The binder covers a patch of the enamine deaminase RidA, from Pseudomonadota, where a tyrosine-rich loop lies beside helices bearing both nonpolar and charged side chains. The design is a 77-residue minibinder that meets this surface mainly with its first two helices. Every structure here is computed, and every binding outcome is inferred from those models without any measurement.

Target sequence: MDLTAYTGTDLRLPVHRGPHGPEAVGCGELVFSAGIYPGFDTGELPAECVVHEAYPYYSSAISLQTEWVLQRLDAALREVGSDLAHIAKAQVFLTDLSDFALFDAVWRKHFQTPPARSVVKASPLPVEGARIAIEVIALTA

Starting binder: GEELTAEESEERFQKTLKFFRETVDEAIEKGPKELRRFRLPLIVAFLVGDFNEKQEKEFEKEAKEILKEIDEELAKN

Structure prediction before any mutation:
């Protein structure tokens, strides 16, 4: 294998790059994302991921964070020629596995044909209060 | 345990709509930092809310209008 073939000629890089490098990279028919977690770009939990104390009914930290991460993943994938619908494989990291049901409820709303998925415990994440990180492999659209 | 009567379900639904309508109106006057707090909660409530068919149609209509207001206000900055 020619190591230089992957570093200089075939990589598609996003115009938007986070403080920790590209959020996704395209290579031929595949797209690889970074591990996306709430606040990875600012170092602090996004305000919209904070549960409002006066609204207890459908709001949970994991539900808000799952939605945040999925929206950010979709945006990152689109910059390199993919989107959520073209995800083939997802790795999900939860800091607390008791969150699985609420995470999954949001997840299922985004995928008509779900990708192959692994869900494991991983703690802590680099942003305080972050409960989920997702990284994916997708097909170029 | 977690089953709601029809009356309890309707009360919860109406409180949810009232919460978002009033809170977003207030947040618009406070500014974009406060307003951003409510975009995702509204989306998540729509996605995973336990609504019957009538409630779902009403929530979808109201939520789309509120989201449009949020997005328009945020775009001004």
């Amino acid at each position: 294998m020619d190591l230089t073939a992957y570093t200089g000629t075939d990589l598609r890089l996003p115009v938007h790059r986070g403080p920790h490098g590209p959020e996704a990279v395209g290579c031929g028919e595949l797209v690889f994302s970074a591990g996306i977690y709430p606040g990875f770009d600012t170092g602090e939990l996004p305000a919209e991921c904070v549960v409002h104390e006066a609204y207890p009914y459908y709001s949970s930290a994991i539900s808000l964070q799952t939605e945040w991460v999925l929206q950010r993943l979709d945006a990152a994938l689109r910059e390199v020629g993919s989107d959520l619908a073209h995800i083939a494989k997802a790795q999900v990291f939860l800091t607390d596995l008791s969150d699985f049901a609420l995470f999954d409820a949001v997840w299922r709303k985004h995928f008509q044909t779900p990708p192959a998925r692994s869900v494991v415990k991983a703690s802590p994440l680099p942003v305080e209060g972050a409960r989920i990180a997702i990284e994916v492999i997708a097909l170029t659209a | 345990g977690e089953e709601l009567t029809a009356e309890e379900s309707e009360e919860r639904f109406q409180k949810t709509l009232k919460f978002f309508r009033e809170t977003v109106d207030e947040a618009i006057e406070k500014g974009p930092k406060e307003l951003r707090r409510f975009r995702l909660p509204l989306i998540v409530a729509f996605l995973v809310g336990d609504f019957n068919e009538k409630q779902e149609k009403e929530f979808e209509k109201e939520a789309k209008e509120i989201l449009k207001e949020i997005d328009e206000e945020l775009a001004k900055n």

At the start, the binder's first helix lies along the target loop that carries Y55, Y57 and Y58, while its second helix crosses target L64 and E67 and reaches K109. All substitutions are in the binder. Each variant is made from the running best and compared with it, beginning with the starting design.

After P41→N, does binding to the target go down?

Prediction: No, it goes up. In the second helix, proline rests against target L64, whereas asparagine lies against target Y55 and hydrogen-bonds to S59. Binder R37 also gains a hydrogen bond to the backbone of target A47, though binder F19 and F38 lose contacts with the loop. A small polar side chain seems to suit this spot, and removing proline may also relax the helix. N41 is carried forward.

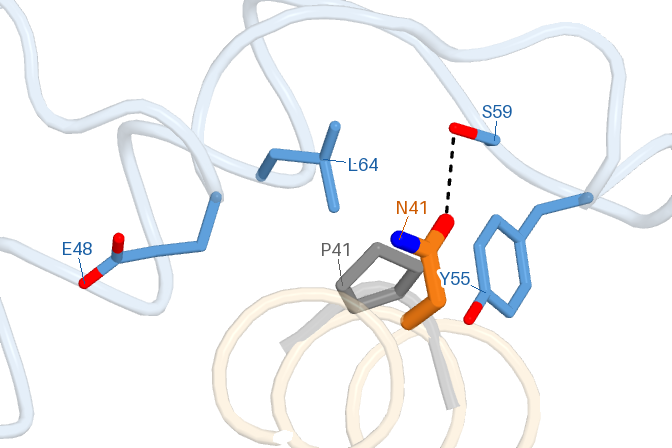
P41→N, with the old side chain in gray, the new one in orange, and target E48, Y55, S59 and L64 in blue. Throughout, dashed lines are the polar contacts of just the one model drawn; only those that persist from model to model count as bonds in the text.

Does T16→L leave binding unchanged?

Prediction: Yes, essentially unchanged. Threonine in the first helix touches target Y58, and leucine touches the neighboring Y57 instead. Trading one aromatic partner for another appears to be an even exchange, and the running best keeps T16.

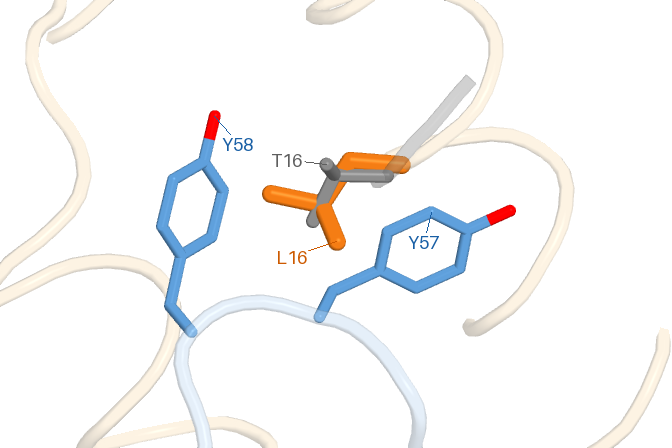
T16→L beside target Y57 and Y58.

In which direction does V44→D push binding?

Prediction: Sharply downward. Valine sits in the middle of the second helix, against target S63, L64 and E67. With aspartate, the binder can no longer be placed reliably on the target. A likely reason is that a negative charge is costly to bury beside a leucine and is repelled by the nearby glutamate. V44 stays.

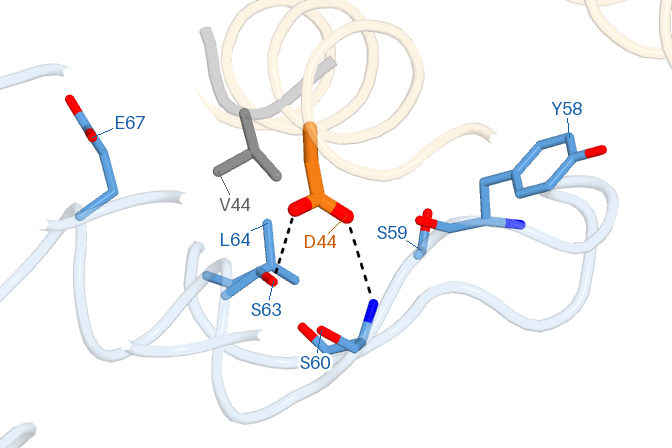
V44→D among target residues including S63, L64 and E67.

Does R37→Y reduce the binder's affinity for the target?

Prediction: Yes, affinity seems to decrease greatly. From the second helix, arginine hydrogen-bonds to the backbone of target A47 and V50 and lies along E48, H52 and Y55. The tyrosine variant yields no trustworthy model of the complex. A rigid ring with a lone hydroxyl probably cannot replace a flexible side chain whose tip donates hydrogen bonds in several directions. R37 stays.

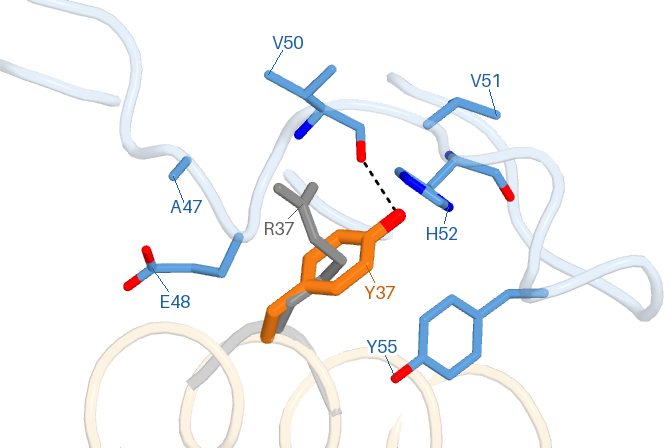
R37→Y with target A47, E48, V50, H52 and Y55.

Is it true that N41→R would impair recognition of the target?

Prediction: True, recognition would be severely impaired. Asparagine fits against target Y55 and bonds to S59, but with arginine the binder's position becomes uncertain. The space that accepts proline or asparagine may be too tight for a long, charged side chain. N41 stays.

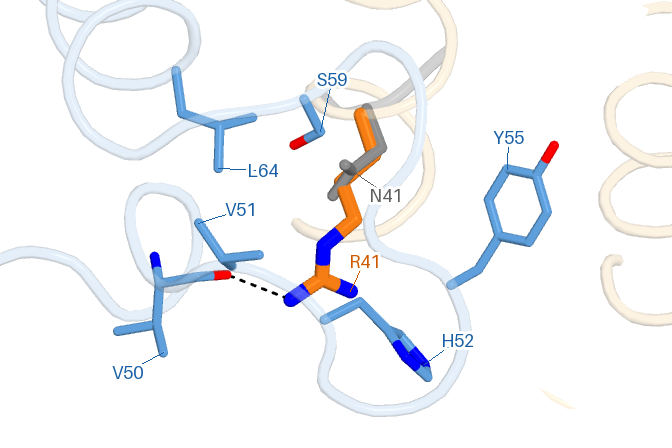
N41→R near target H52, Y55, S59 and L64.

With R37→K + F51→D, does binding go down?

Prediction: Yes, it goes down. Lysine touches target V50 and H52 but makes none of arginine's backbone hydrogen bonds. In the loop after the binder's second helix, position 51 gives up its contact with target Y58 and forms a salt bridge with K109. The new charge pair apparently does not repay these losses, although the blame cannot be divided between the substitutions. Neither is kept.

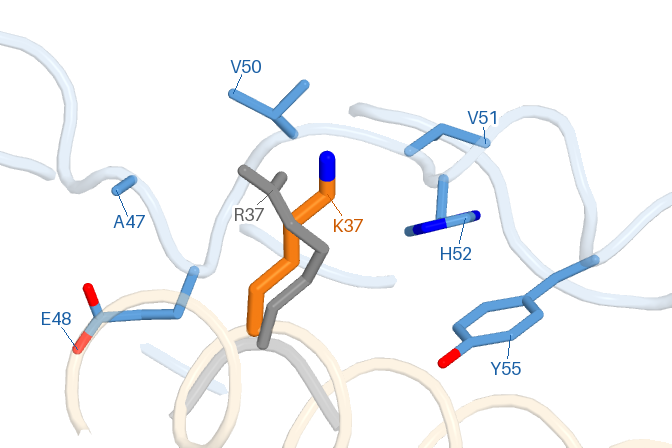
R37→K with target A47, E48, V50, H52 and Y55.

Is binding the same after L47→H?

Prediction: No, binding goes up. Leucine, near the end of the second helix, leans on target K109 and shares a backbone hydrogen bond with it. Histidine loses that bond but still touches K109, reaches target V106 and H110, and hydrogen-bonds to E67. A polar ring seems well matched to a site that mixes nonpolar surface with charges. H47 joins N41 in the running best.

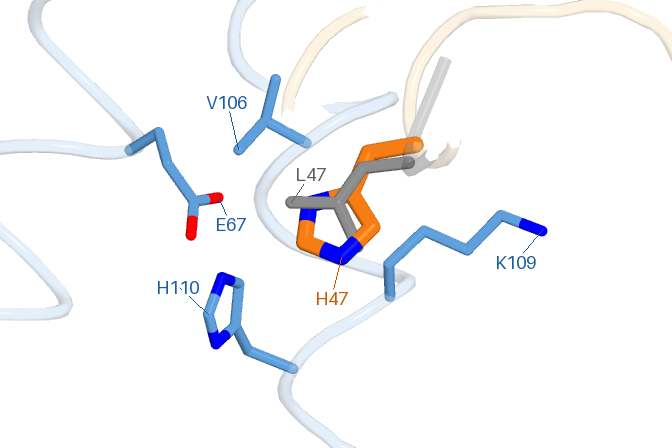
L47→H with target E67, V106, K109 and H110.

Which way does L40→F move binding?

Prediction: Steeply downward. Leucine in the second helix nestles among target E48, L64, E67 and W68, and phenylalanine touches the same residues. Nearby, binder R37 loses its contact with target E48, and binder R39 its hydrogen bond to Q71. The larger, stiffer ring may fit this hollow poorly, though the contacts alone hardly explain so large a drop. L40 stays.

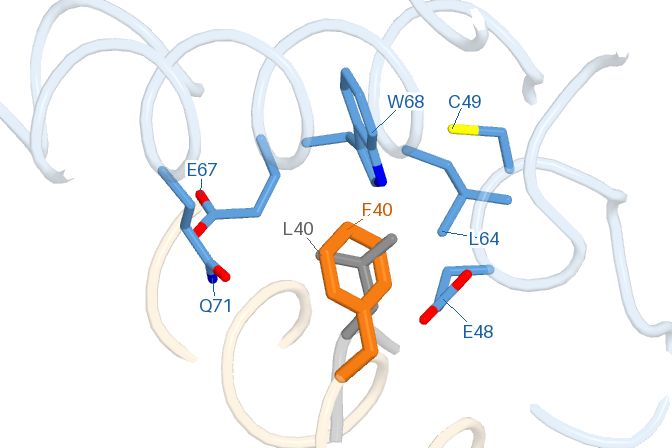
L40→F among target E48, C49, L64, E67, W68 and Q71.

Does T23→N lower affinity for the target?

Prediction: No, affinity seems steady. Neither threonine nor asparagine at this first-helix position makes a lasting contact with the target, so the interface has little to gain or lose. The substitution is not kept.

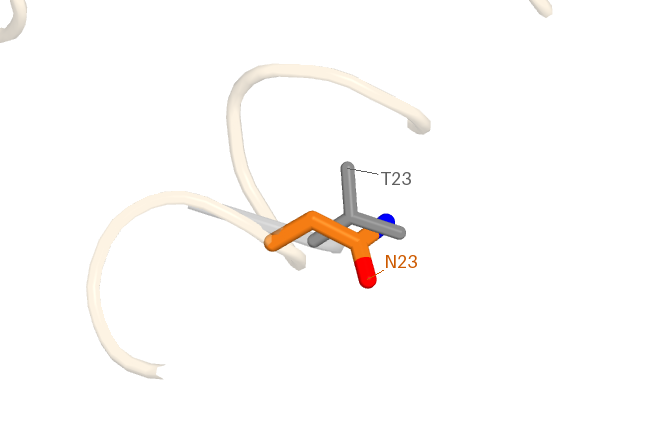
T23→N, with no target residue close enough to be drawn.

True or false: R36→H would impair recognition of the target?

Prediction: False, recognition stays about the same. Both side chains only graze target E48 from the second helix. The hydrogen bond from binder R39 to target Q71 disappears, which suggests that this bond is not essential by itself. The running best keeps R36.

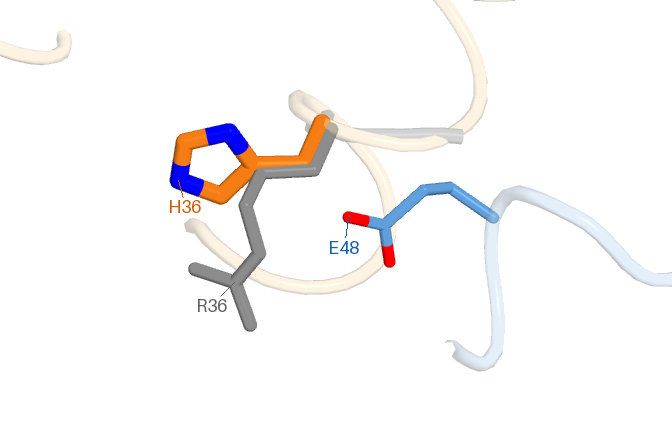
R36→H beside target E48.

Does binding fall after F38→L?

Prediction: No, it stays level. Leucine takes over phenylalanine's contact with target Y55, so an aromatic ring does not seem necessary at this second-helix position. Binder R12 gains a hydrogen bond to target Y58 and binder R36 settles against E48, without a clear benefit. F38 stays.

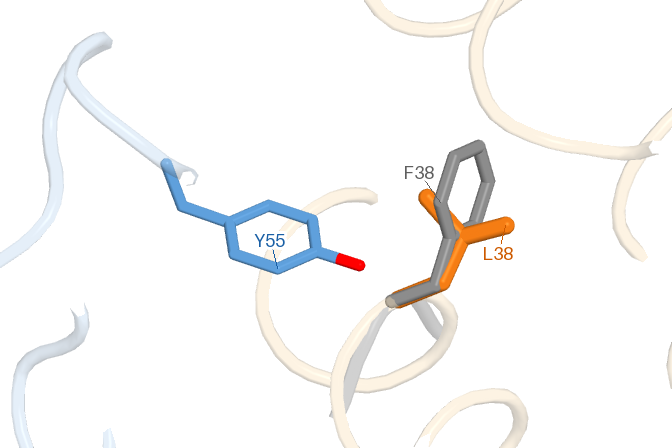
F38→L beside target Y55.

Does G49→W leave binding where it is?

Prediction: No, binding goes down. Glycine, in the loop just past the second helix, only brushes target Y58. The tryptophan variant gains a backbone hydrogen bond to target K109, but binder F51 comes away from Y58 and binder K15 from Y57. A bulky residue may reshape a turn that relies on glycine's flexibility. G49 stays.

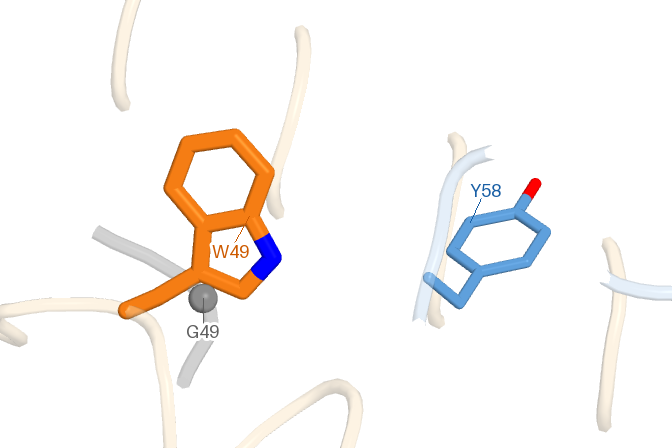
G49→W near target Y58.

In which direction does N41→H + H47→L push binding?

Prediction: Downward. Histidine at 41 touches target Y55 and L64 and bonds to the backbone of H52, but the bond to S59 is gone. Leucine at 47 regains its backbone bond with target K109 while losing the hydrogen bond to E67 and the contact with H110. Undoing the earlier gain at 47 could account for the decline, so histidine at 41 cannot be judged separately. Neither is kept.

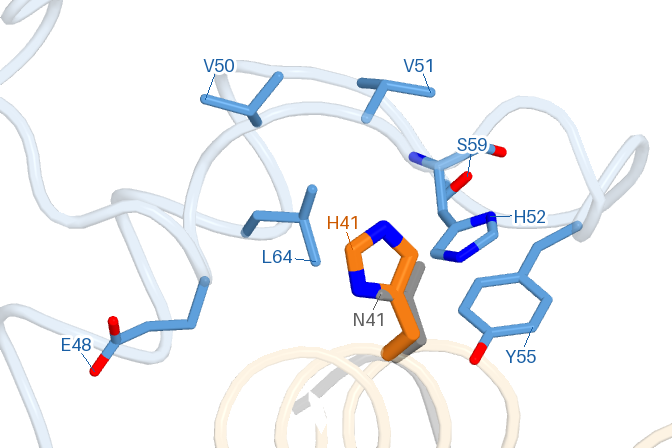
N41→H with target H52, Y55, S59 and L64.

Does K15→S reduce the binder's affinity?

Prediction: No, affinity seems to hold. Lysine in the first helix touches target Y57, and the much shorter serine does too. Neither length nor positive charge appears important here. The running best keeps K15.

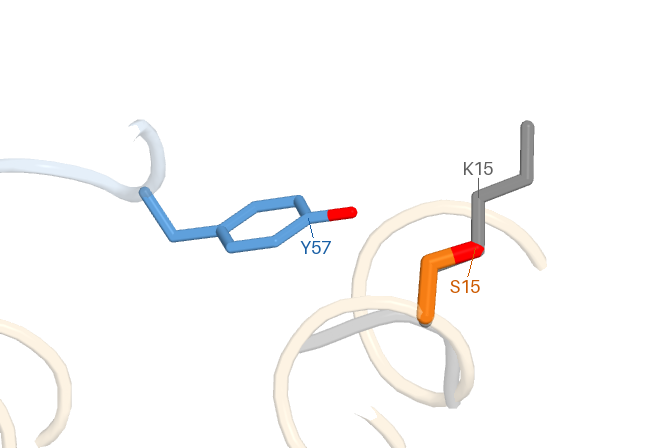
K15→S beside target Y57.

Would F46→M + G49→I impair recognition of the target?

Prediction: Yes, recognition would be impaired. Position 46 in the second helix has only a glancing contact with target K109, whichever residue it holds. Isoleucine at 49 rests on target Y58, as binder F20 now does, but binder F51 loses Y58 and binder K15 loses Y57. The same losses accompany tryptophan at 49, which points toward the glycine replacement without clearing methionine. Neither is kept.

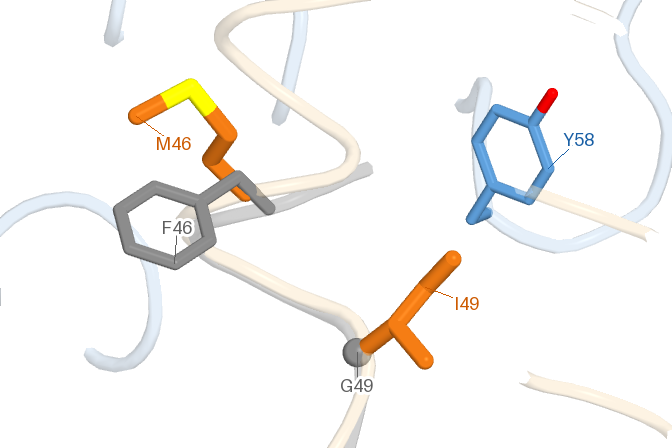
G49→I and F46→M, with target Y58.

After E3→K + A45→T, does binding go down?

Prediction: No, it goes up. Position 3, near the binder's N-terminus, has no stable target contact before or after. Threonine at 45 in the second helix touches target Y58 just as alanine does, while binder K15 loses its contact with Y57. Threonine might fill the space against the ring better, or the charge reversal might act at a distance, but the contacts do not settle it. Both substitutions are carried forward.

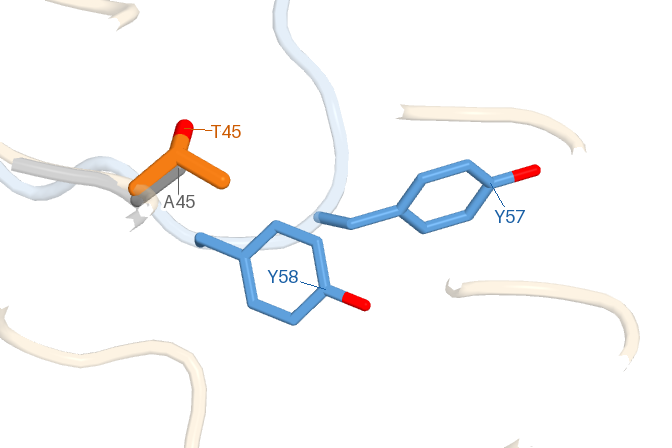
A45→T with target Y57 and Y58.

Does E53→P leave binding unchanged?

Prediction: Yes, about unchanged. Neither residue holds a contact with the target. Proline often disrupts helices, but this position lies near the beginning of the third helix, where it is generally easier to accommodate. E53 stays.

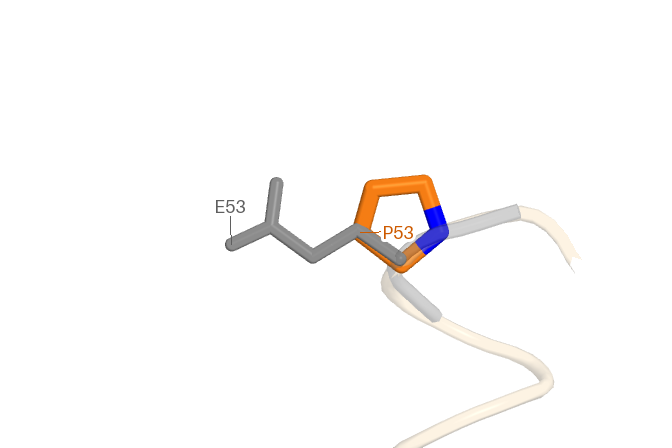
E53→P, with no target residue near enough to be drawn.

Which way does R21→K + E29→K push binding?

Prediction: Neither way; it stays put. Both positions are in the first helix and have no lasting target contact in either form. Binder K33 picks up a contact with target A47, but neither that nor the added positive charge makes an evident difference. The pair is not kept.

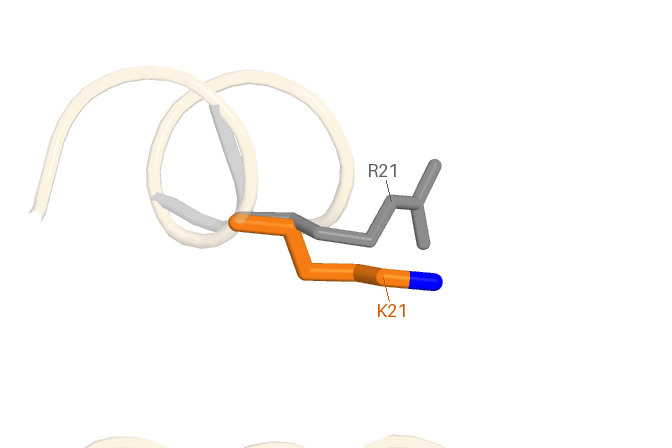
R21→K, with no target residue within drawing range.

Does R12→E + T16→S reduce affinity for the target?

Prediction: Yes, affinity seems to decrease a great deal. Arginine lies against target Y57 and Y58 and threonine against Y58, whereas glutamate and serine scarcely reach these rings. Binder K15 also loses a hydrogen bond to Y57, and new contacts from binder E34 and F38 to target Y55 do not compensate. Shorter side chains probably loosen the first helix's hold on the tyrosines, and glutamate lacks the positive charge that favors aromatic faces. The share of each substitution is unknown, and neither is kept.

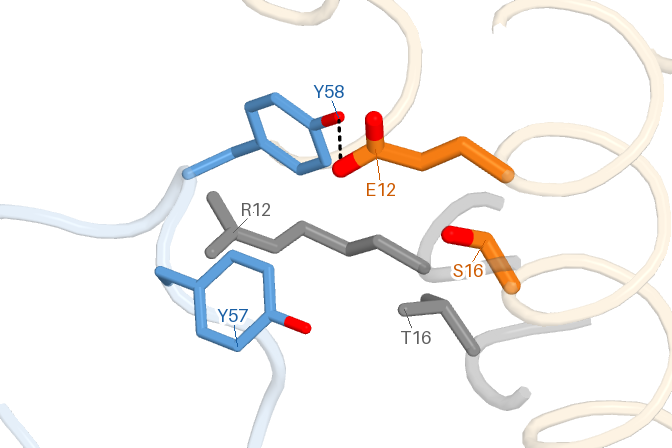
R12→E + T16→S beside target Y57 and Y58.

The best design overall carries E3→K + P41→N + A45→T + L47→H. It is predicted to bind far better than the starting design, and its interface is modelled with confidence.

Final binder: GEKLTAEESEERFQKTLKFFRETVDEAIEKGPKELRRFRLNLIVTFHVGDFNEKQEKEFEKEAKEILKEIDEELAKN

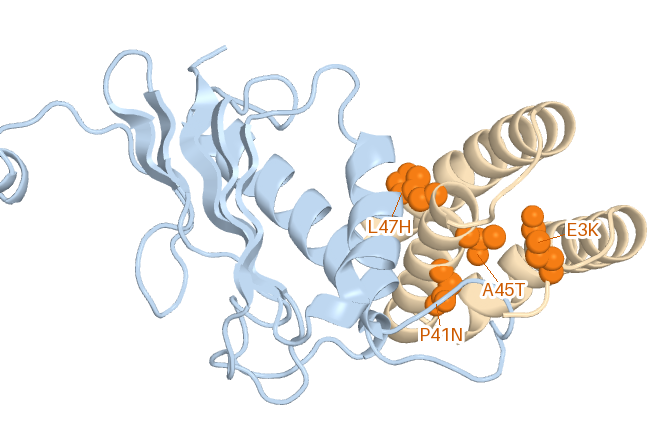
The whole final complex, with the target in pale blue, the binder in pale orange, and side chains that differ from the start as orange spheres.

For this target, the predictions favor a second helix with compact nonpolar side chains at its center: leucine at 40 against target L64 and W68, and valine at 44 against S63, L64 and E67. Around them, they favor polar groups with specific partners. Binder R37 reaches the backbone of target A47 and V50, the small amide of N41 bonds to target S59, and the ring of H47 bonds to target E67 while touching K109 and H110.

The models also favor keeping the target's tyrosines covered. Binder F19 and F20 lie on Y55, R12 spans Y57 and Y58, and T16, T45, V48 and F51 gather around Y58. Threonine at 45 is supported only in combination with lysine at 3. There appears to be some freedom at binder positions 15, 36 and 38, and at 21, 23, 29 and 53, which lie off the interface.

The predictions argue against a negative charge at binder position 44, an aromatic ring at 37 or 40, a long charged side chain at 41, a bulky replacement for G49, and shortening R12 and T16 together. A new hydrogen bond or salt bridge is not enough when established contacts are lost to make it.